The target is lipoprotein LpqN from Nocardia.

Target sequence: MFTSEPGVGGFTLQVPRLPGWTQGQLEGASSPGFVLHRFEAPTADAEMGTATVTVNAYSPIENADAALSTLRTLRATGPGWQESRNEPIEVCGHRGLRVTGIEVTTGLGRQLDFLEFPYESGGSVYPIQVGSQLRVADAARYEADLRTIFDGVRVGP

Starting minibinder sequence: MDELLRILEEALEEAEREGVPKEFTDTGRKLIKAFKGANDAFKLDIYRIALAHFLFAILSARRRRQ

Predicted starting complex, target first:
Amino acid sequence: MFTSEPGVGGFTLQVPRLPGWTQGQLEGASSPGFVLHRFEAPTADAEMGTATVTVNAYSPIENADAALSTLRTLRATGPGWQESRNEPIEVCGHRGLRVTGIEVTTGLGRQLDFLEFPYESGGSVYPIQVGSQLRVADAARYEADLRTIFDGVRVGP
Amino acid sequence: MDELLRILEEALEEAEREGVPKEFTDTGRKLIKAFKGANDAFKLDIYRIALAHFLFAILSARRRRQ
């Protein structure tokens, strides 16, 4: 399990770490947000990059609806974005969305998956986003890994 | 794309009206330019994440000033 350090919000995120997945090169990058981590799947294709998972907790805002609306805008920025899955979910009792979609980058289809939820604590709302990306051709290869990762996300004090 | 850019531009304009240092808003504009110029999946992912953190930082800072 990857576990975030408690920040100003007093909560931690836990995300499964699977064998062969390594912490990516964005580790330790300075950010105005609370949490930014990137994990890379075991891969054979250096030219196209590998499947990745990012774990983000963003700076707090005023309400859950604004958090979810802003996250929706952010996830829909790639060329040809089309969602095939968008359903309500709960993460440790916190309501959010499970999203799957496809975008086209340089003529290549990529599948993106998201788990998005607002975490309310101390009068603040912390937008949480666990996202993955992979080439559409690799979707079956990583399906079980991604299911394990997204199903295992936990949040709490 | 066009909705995100509109939201970012509005947030930057509001931040400037509220007196946020130019260095911070210049950084935001550089990120927007980098994102618009992203020509591969790696750059698109990196710049999108950076823009997300930047946008929420602006929105969070505006909330705290109230």

All structures and changes in binding described here are computed predictions, not measurements.

## Variant 1

His53Ala and Phe56Asn replace a binder histidine hydrogen-bonded to target Asn56 and a phenylalanine nestled among target Tyr58, Ile61, Thr70, Leu71, Leu74 and Pro127. Predicted binding is weaker. The binder repositions, with Ala53 against target Phe34 and Tyr58, and its new asparagine touching Tyr58 and hydrogen-bonding to the Ser59 backbone. Lost hydrophobic burial is a plausible cause, though either substitution could contribute.

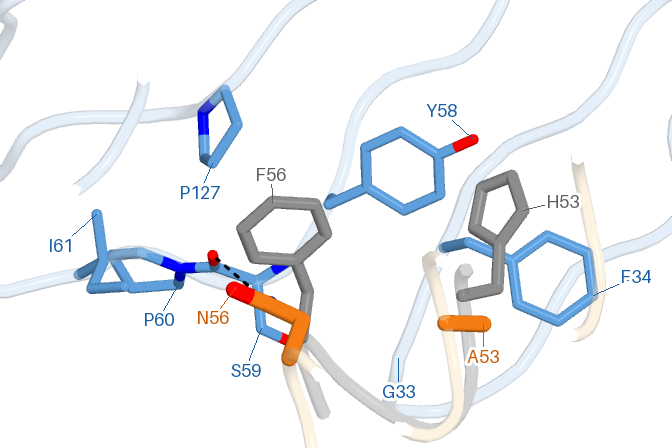
Phe56Asn and His53Ala near target Phe34, Tyr58 and Ile61, with old side chains gray, new ones orange and target residues blue. The close-ups each come from a single predicted structure, whose polar contacts are dashed; a bond that most other predictions lack is treated as absent in the text.

## Variant 2

Glu23His changes a second-helix binder residue with no stable target contact. Predicted affinity is unchanged. The histidine finds no partner either, which probably explains the indifference.

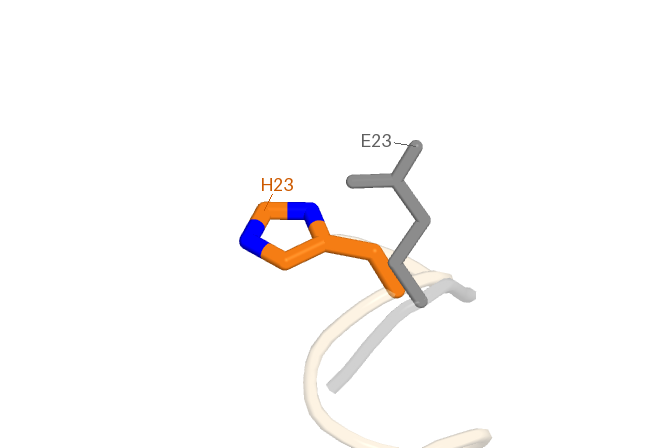
Glu23His, with no target residue close enough to draw.

## Variant 3

Leu59Phe enlarges a third-helix binder residue that grazes target Ile61 and Thr70. The substitution is predicted to be tolerated. The ring makes the same marginal contacts, so its bulk apparently adds little.

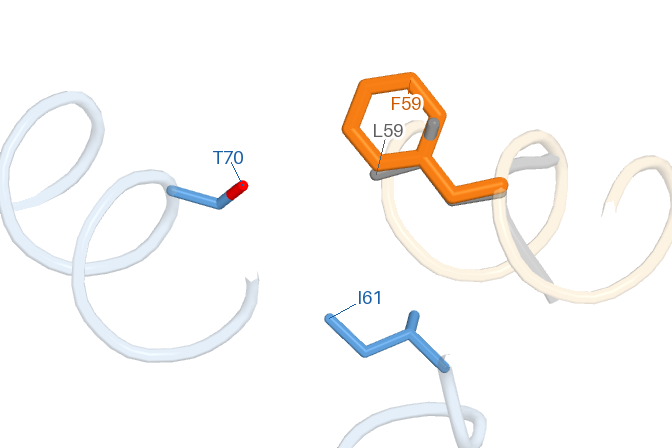
Leu59Phe beside target Ile61 and Thr70.

## Variant 4

Leu59Ile puts a beta-branched side chain at the same site, by target Ile61 and Thr70. Predicted affinity falls. Isoleucine rests against Ile61, and the contacts do not explain the loss; beta-branching may suit this helix less well.

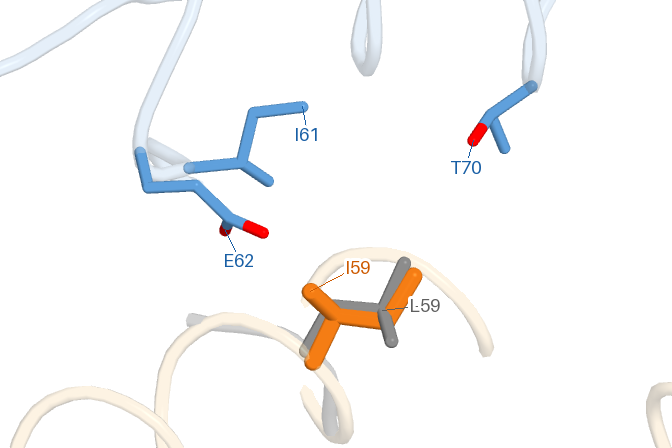
Leu59Ile near target Ile61, Glu62 and Thr70.

## Variant 5

Leu55Tyr replaces a binder leucine lying against Thr70 on a target helix. Predicted binding is stronger, and this variant becomes the current lead. Tyr55 meets target Leu74 as the binder settles differently: its Leu4 leaves that helix, while its Thr27 gains target Ala29 and Phe34. The benefit may come from the ring covering Leu74, the new placement, or both.

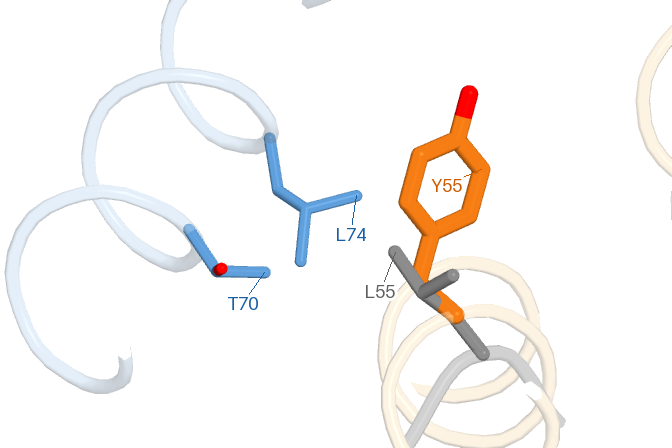
Leu55Tyr with target Thr70 and Leu74.

## Variant 6

Tyr47Phe and Phe56Leu alter a binder tyrosine that skims target Thr77 and the ring enclosed by target Tyr58, Ile61, Ala67, Thr70, Leu71 and Pro127. The pair is predicted to be damaging. Phe47 has no lasting contact, and Leu56 loses Ile61, Ala67 and Leu71. Leucine probably underfills the pocket, although its effect is not isolated.

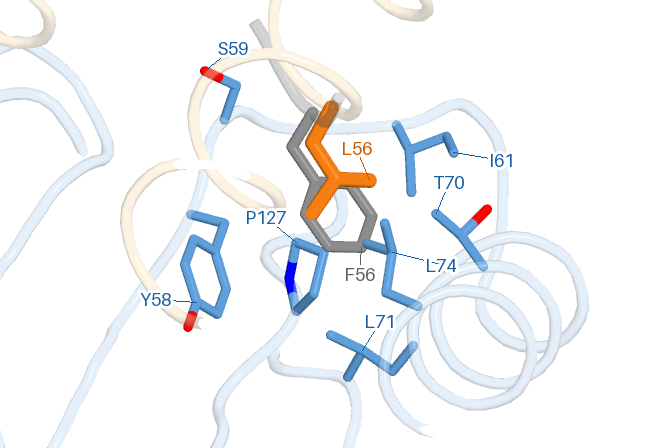
Phe56Leu among target Tyr58, Ile61, Thr70, Leu71 and Pro127.

## Variant 7

Phe24Asp removes a binder ring from target Ser31 and Pro32, while Ala38Gly changes a binder loop residue with no persistent contact. Predicted affinity rises, and both substitutions enter the current lead. Asp24 hydrogen-bonds to Ser31, and binder Asp45 gains a salt bridge to target Arg110. A polar partner may suit the serine, but Gly38, though it makes no stable contact, could help by freeing the loop.

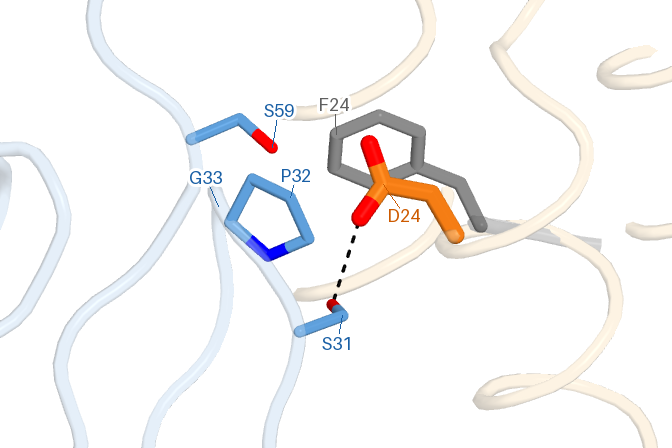
Phe24Asp beside target Ser31 and Pro32.

## Variant 8

His53Leu replaces a binder histidine that now leans on target Phe34. Predicted binding holds steady. Leucine keeps that contact, suggesting that it does not depend on histidine's polar atoms.

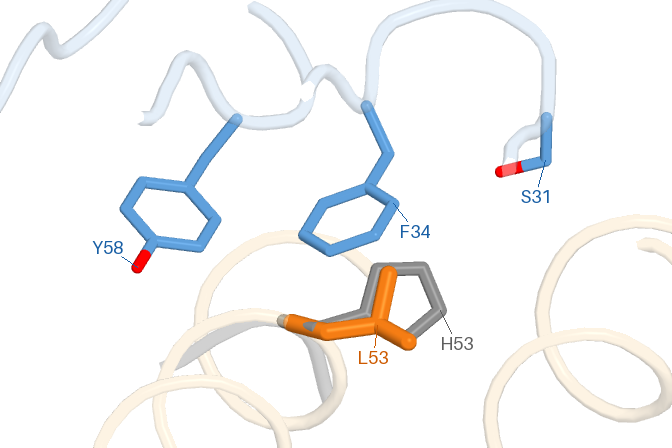
His53Leu near target Phe34 and Tyr58.

## Variant 9

Arg48Lys shortens a binder side chain lying against target Phe114, and Phe56Glu puts a charge in place of the ring in the Tyr58 pocket. Predicted binding is far weaker. The binder moves, Lys48 only brushes target Leu112 and Phe114, and Glu56 hydrogen-bonds to Ser59 while losing most of the pocket. Burying a carboxylate there is probably costly, though Lys48 may share the blame.

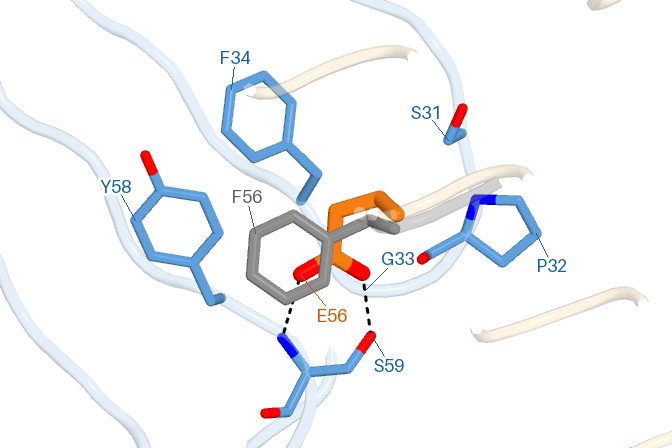
Phe56Glu near target Phe34, Tyr58 and Ser59, with the old binder laid onto the new pose.

## Variant 10

Tyr55Trp enlarges the binder ring on target Leu74, and Phe56Val shrinks its neighbor in the pocket. Predicted affinity drops. Trp55 retains Leu74, but Val56 reaches only target Tyr58 and Ser59, so the vacated pocket is the likelier cause.

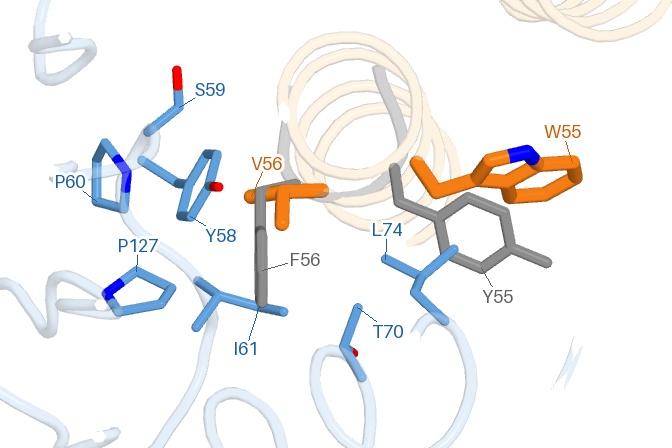
Phe56Val and Tyr55Trp near target Tyr58, Ser59 and Leu74.

## Variant 11

Glu23Met changes a binder residue now touching target Pro32, and Phe56Ile replaces the pocket ring. Together they are predicted to be damaging. Met23 spans target Ser31 and Pro32, while Ile56 meets only Tyr58, Ser59 and Thr70. Hydrophobicity without sufficient reach appears inadequate at position 56.

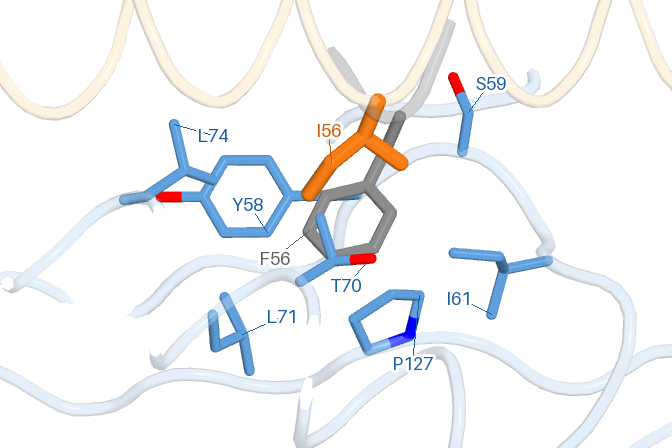
Phe56Ile among target Tyr58, Ser59, Ile61 and Thr70.

## Variant 12

Leu31Ala trims a binder residue resting on target Phe34, and Phe56Glu again swaps the pocket ring for an acid. Predicted affinity falls sharply. In a rearranged complex, Ala31 contacts target Gly28 and Ala29, Glu56 hydrogen-bonds to Ser59, and binder Asp24 loses target Ser31. Glu56 is common to this variant and variant 9, making it the main suspect.

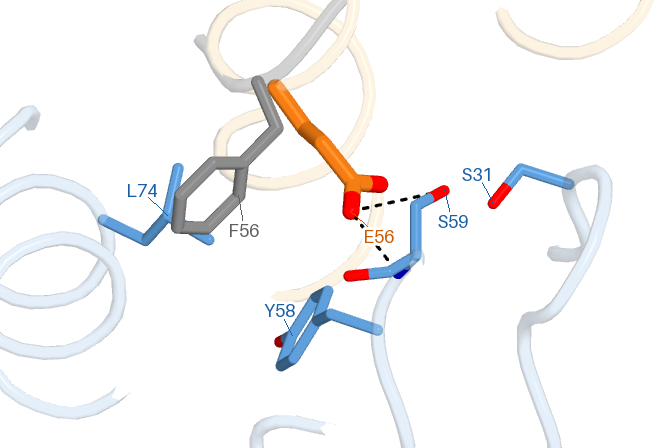
Phe56Glu near target Tyr58 and Ser59, with the old binder laid onto the new pose.

## Variant 13

Ser60Thr adds a methyl group to a binder serine that hydrogen-bonds to the backbone of target Pro60. Predicted binding weakens. The hydrogen bond survives, so local contacts offer no explanation; beta-branching in the helix is one possibility.

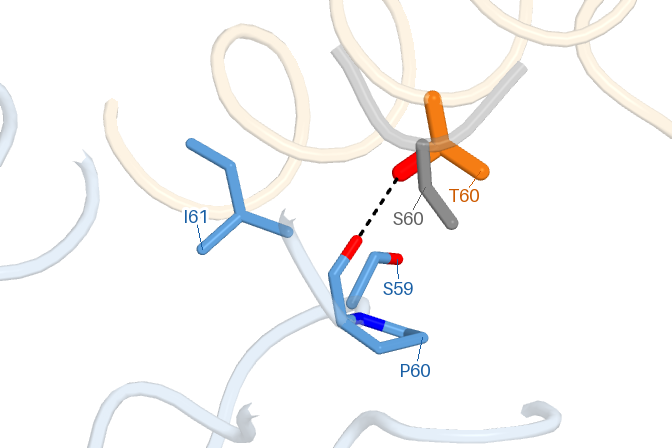
Ser60Thr beside target Ser59, Pro60 and Ile61.

## Variant 14

Glu23Asp shortens the binder acid touching target Pro32. Predicted affinity stays level. Aspartate preserves both contact and charge, so the extra length seems unnecessary.

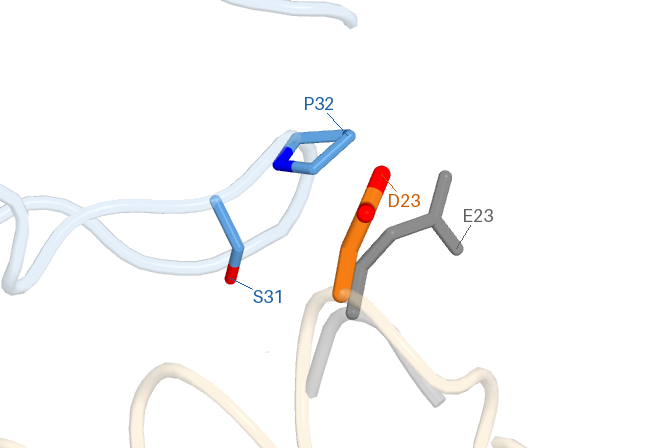
Glu23Asp near target Ser31 and Pro32.

## Variant 15

Leu51Ser replaces a binder leucine on target Leu74, and Ser60Asp replaces the hydroxyl bonded to the target's Pro60 backbone. The pair is predicted to be tolerated. Ser51 hardly reaches Leu74, and Asp60 touches Pro60 without the hydrogen bond. Neither original interaction appears essential, though new contacts, such as binder Ala41 with target Gln133, may compensate.

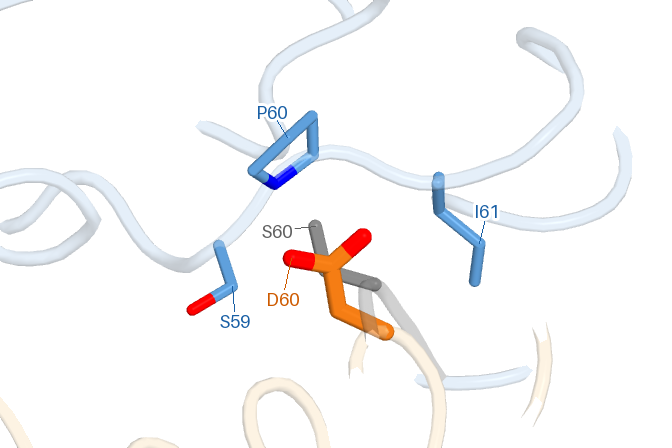
Ser60Asp beside target Ser59, Pro60 and Ile61.

## Variant 16

Phe56Ile, this time alone, replaces the binder ring held between target Tyr58 and the Ala67–Leu71 helical stretch. Predicted binding is weaker. Isoleucine loses target Ile61, Ala67, Leu71 and Pro127, supporting the idea that the pocket needs a larger side chain. This substitution could account for variant 11 without Met23.

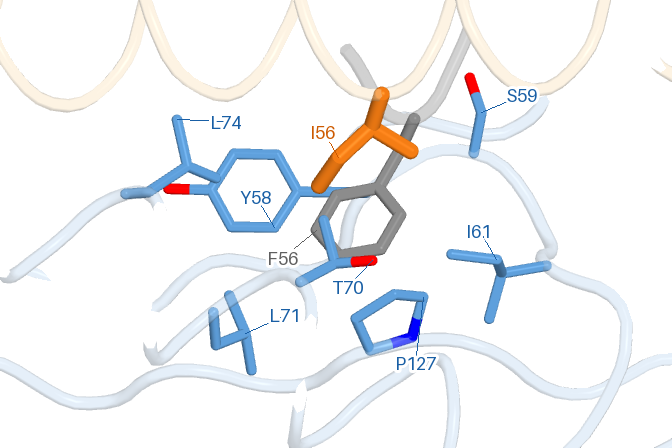
Phe56Ile among target Tyr58, Ile61, Leu71 and Pro127.

## Variant 17

Phe42Trp and Ala52Ser alter binder residues lying against target Arg38 and Tyr58, respectively. Predicted affinity is essentially the same. Both contacts persist and Trp42 adds target Leu26, but binder Asp45 loses its salt bridge to Arg38, so gains and losses may cancel.

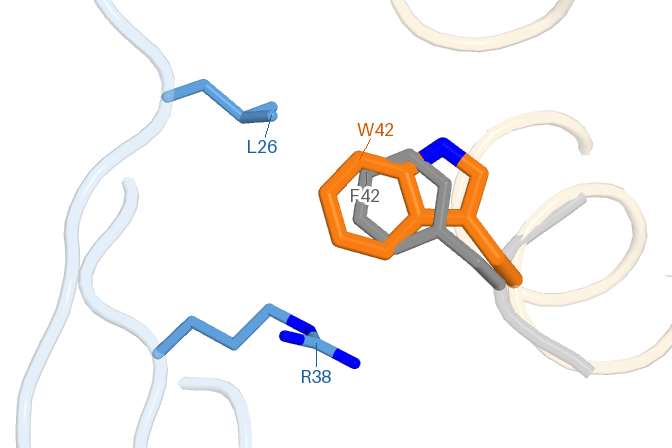
Phe42Trp with target Leu26 and Arg38.

## Variant 18

Lys30Arg changes a binder lysine that grazes target Glu27 and Gly28, while Phe42Leu shrinks the residue against target Arg38. The combination is predicted to be advantageous and becomes the current lead. Arg30 hydrogen-bonds to the Gly28 backbone, Leu42 keeps Arg38, and binder Asn39 gains target Glu47. Arginine's longer reach may help, but the substitutions are not tested separately. Binder Asp45 loses its salt bridge to target Arg110, which therefore seems dispensable.

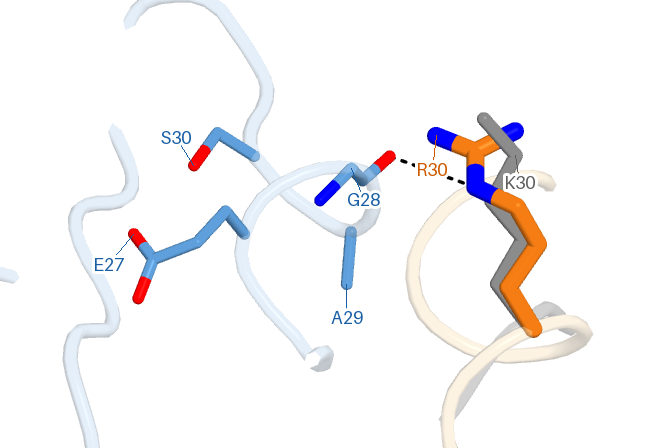
Lys30Arg beside target Glu27, Gly28 and Ala29.

## Variant 19

Asp24His and Ser60Phe replace binder residues hydrogen-bonded to target Ser31 and the Pro60 backbone, respectively. Predicted binding shows no clear change. His24 keeps the Ser31 bond and adds another to the Pro32 backbone, while Phe60 rests on Pro60. Position 24 apparently needs no negative charge, and position 60 has room for a ring.

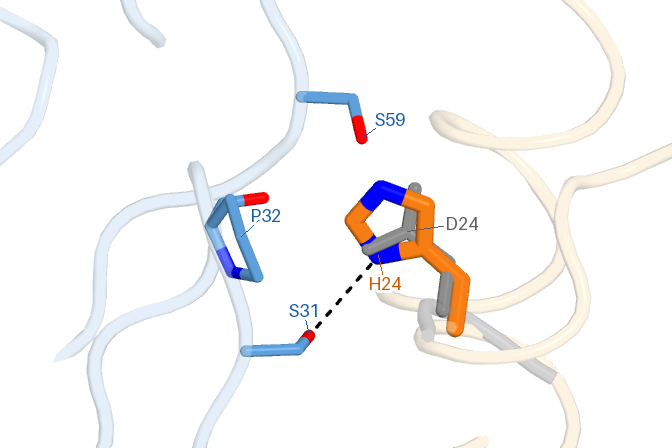
Asp24His near target Ser31, Pro32 and Ser59.

## What the target wants

The best design overall is variant 18, carrying Phe24Asp, Lys30Arg, Ala38Gly, Phe42Leu and Leu55Tyr. Its modelled interface is confident, and its predicted binding is far stronger than the starting design's.

Final sequence: MDELLRILEEALEEAEREGVPKEDTDTGRRLIKAFKGGNDALKLDIYRIALAHFYFAILSARRRRQ

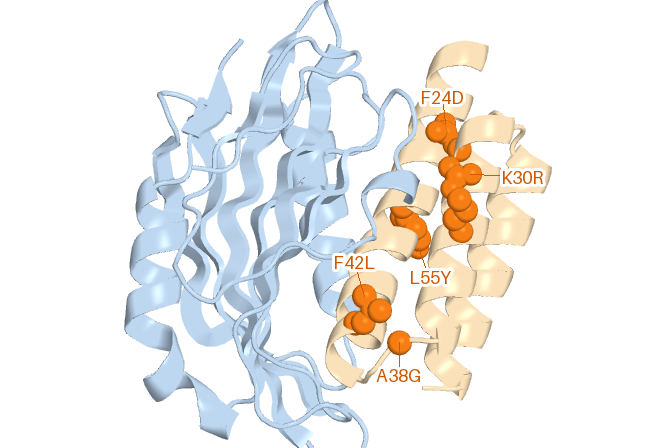
The whole final complex, with the target pale blue, the binder pale orange and side chains that differ from the start as orange spheres.

The predictions favor an interface built on the binder's third helix, with Phe56 filling the target pocket formed by Tyr58, Ile61, Ala67, Thr70, Leu71 and Pro127. Next to it they favor tyrosine at position 55, against target Leu74, the only substitution that improves predicted affinity alone.

Further along, binder Ile49 lies against target Phe34, Leu36, Thr54 and Asn56, Asp45 forms a salt bridge with target Arg38, and Arg48 hydrogen-bonds to target Thr54 and Gln129. These suggest a hydrophobic, an acidic and a long hydrogen-bonding side chain, respectively, though none is varied alone. On the second helix, the predictions favor a hydrogen-bonding residue at position 24, facing target Ser31, and arginine at 30, reaching the target's Gly28 backbone; both inferences rest on paired substitutions. Binder positions 23, 42 and 53 allow some variety.

The predictions argue against smaller or polar residues at binder position 56, above all glutamate, and against the beta-branched Ile59 and Thr60.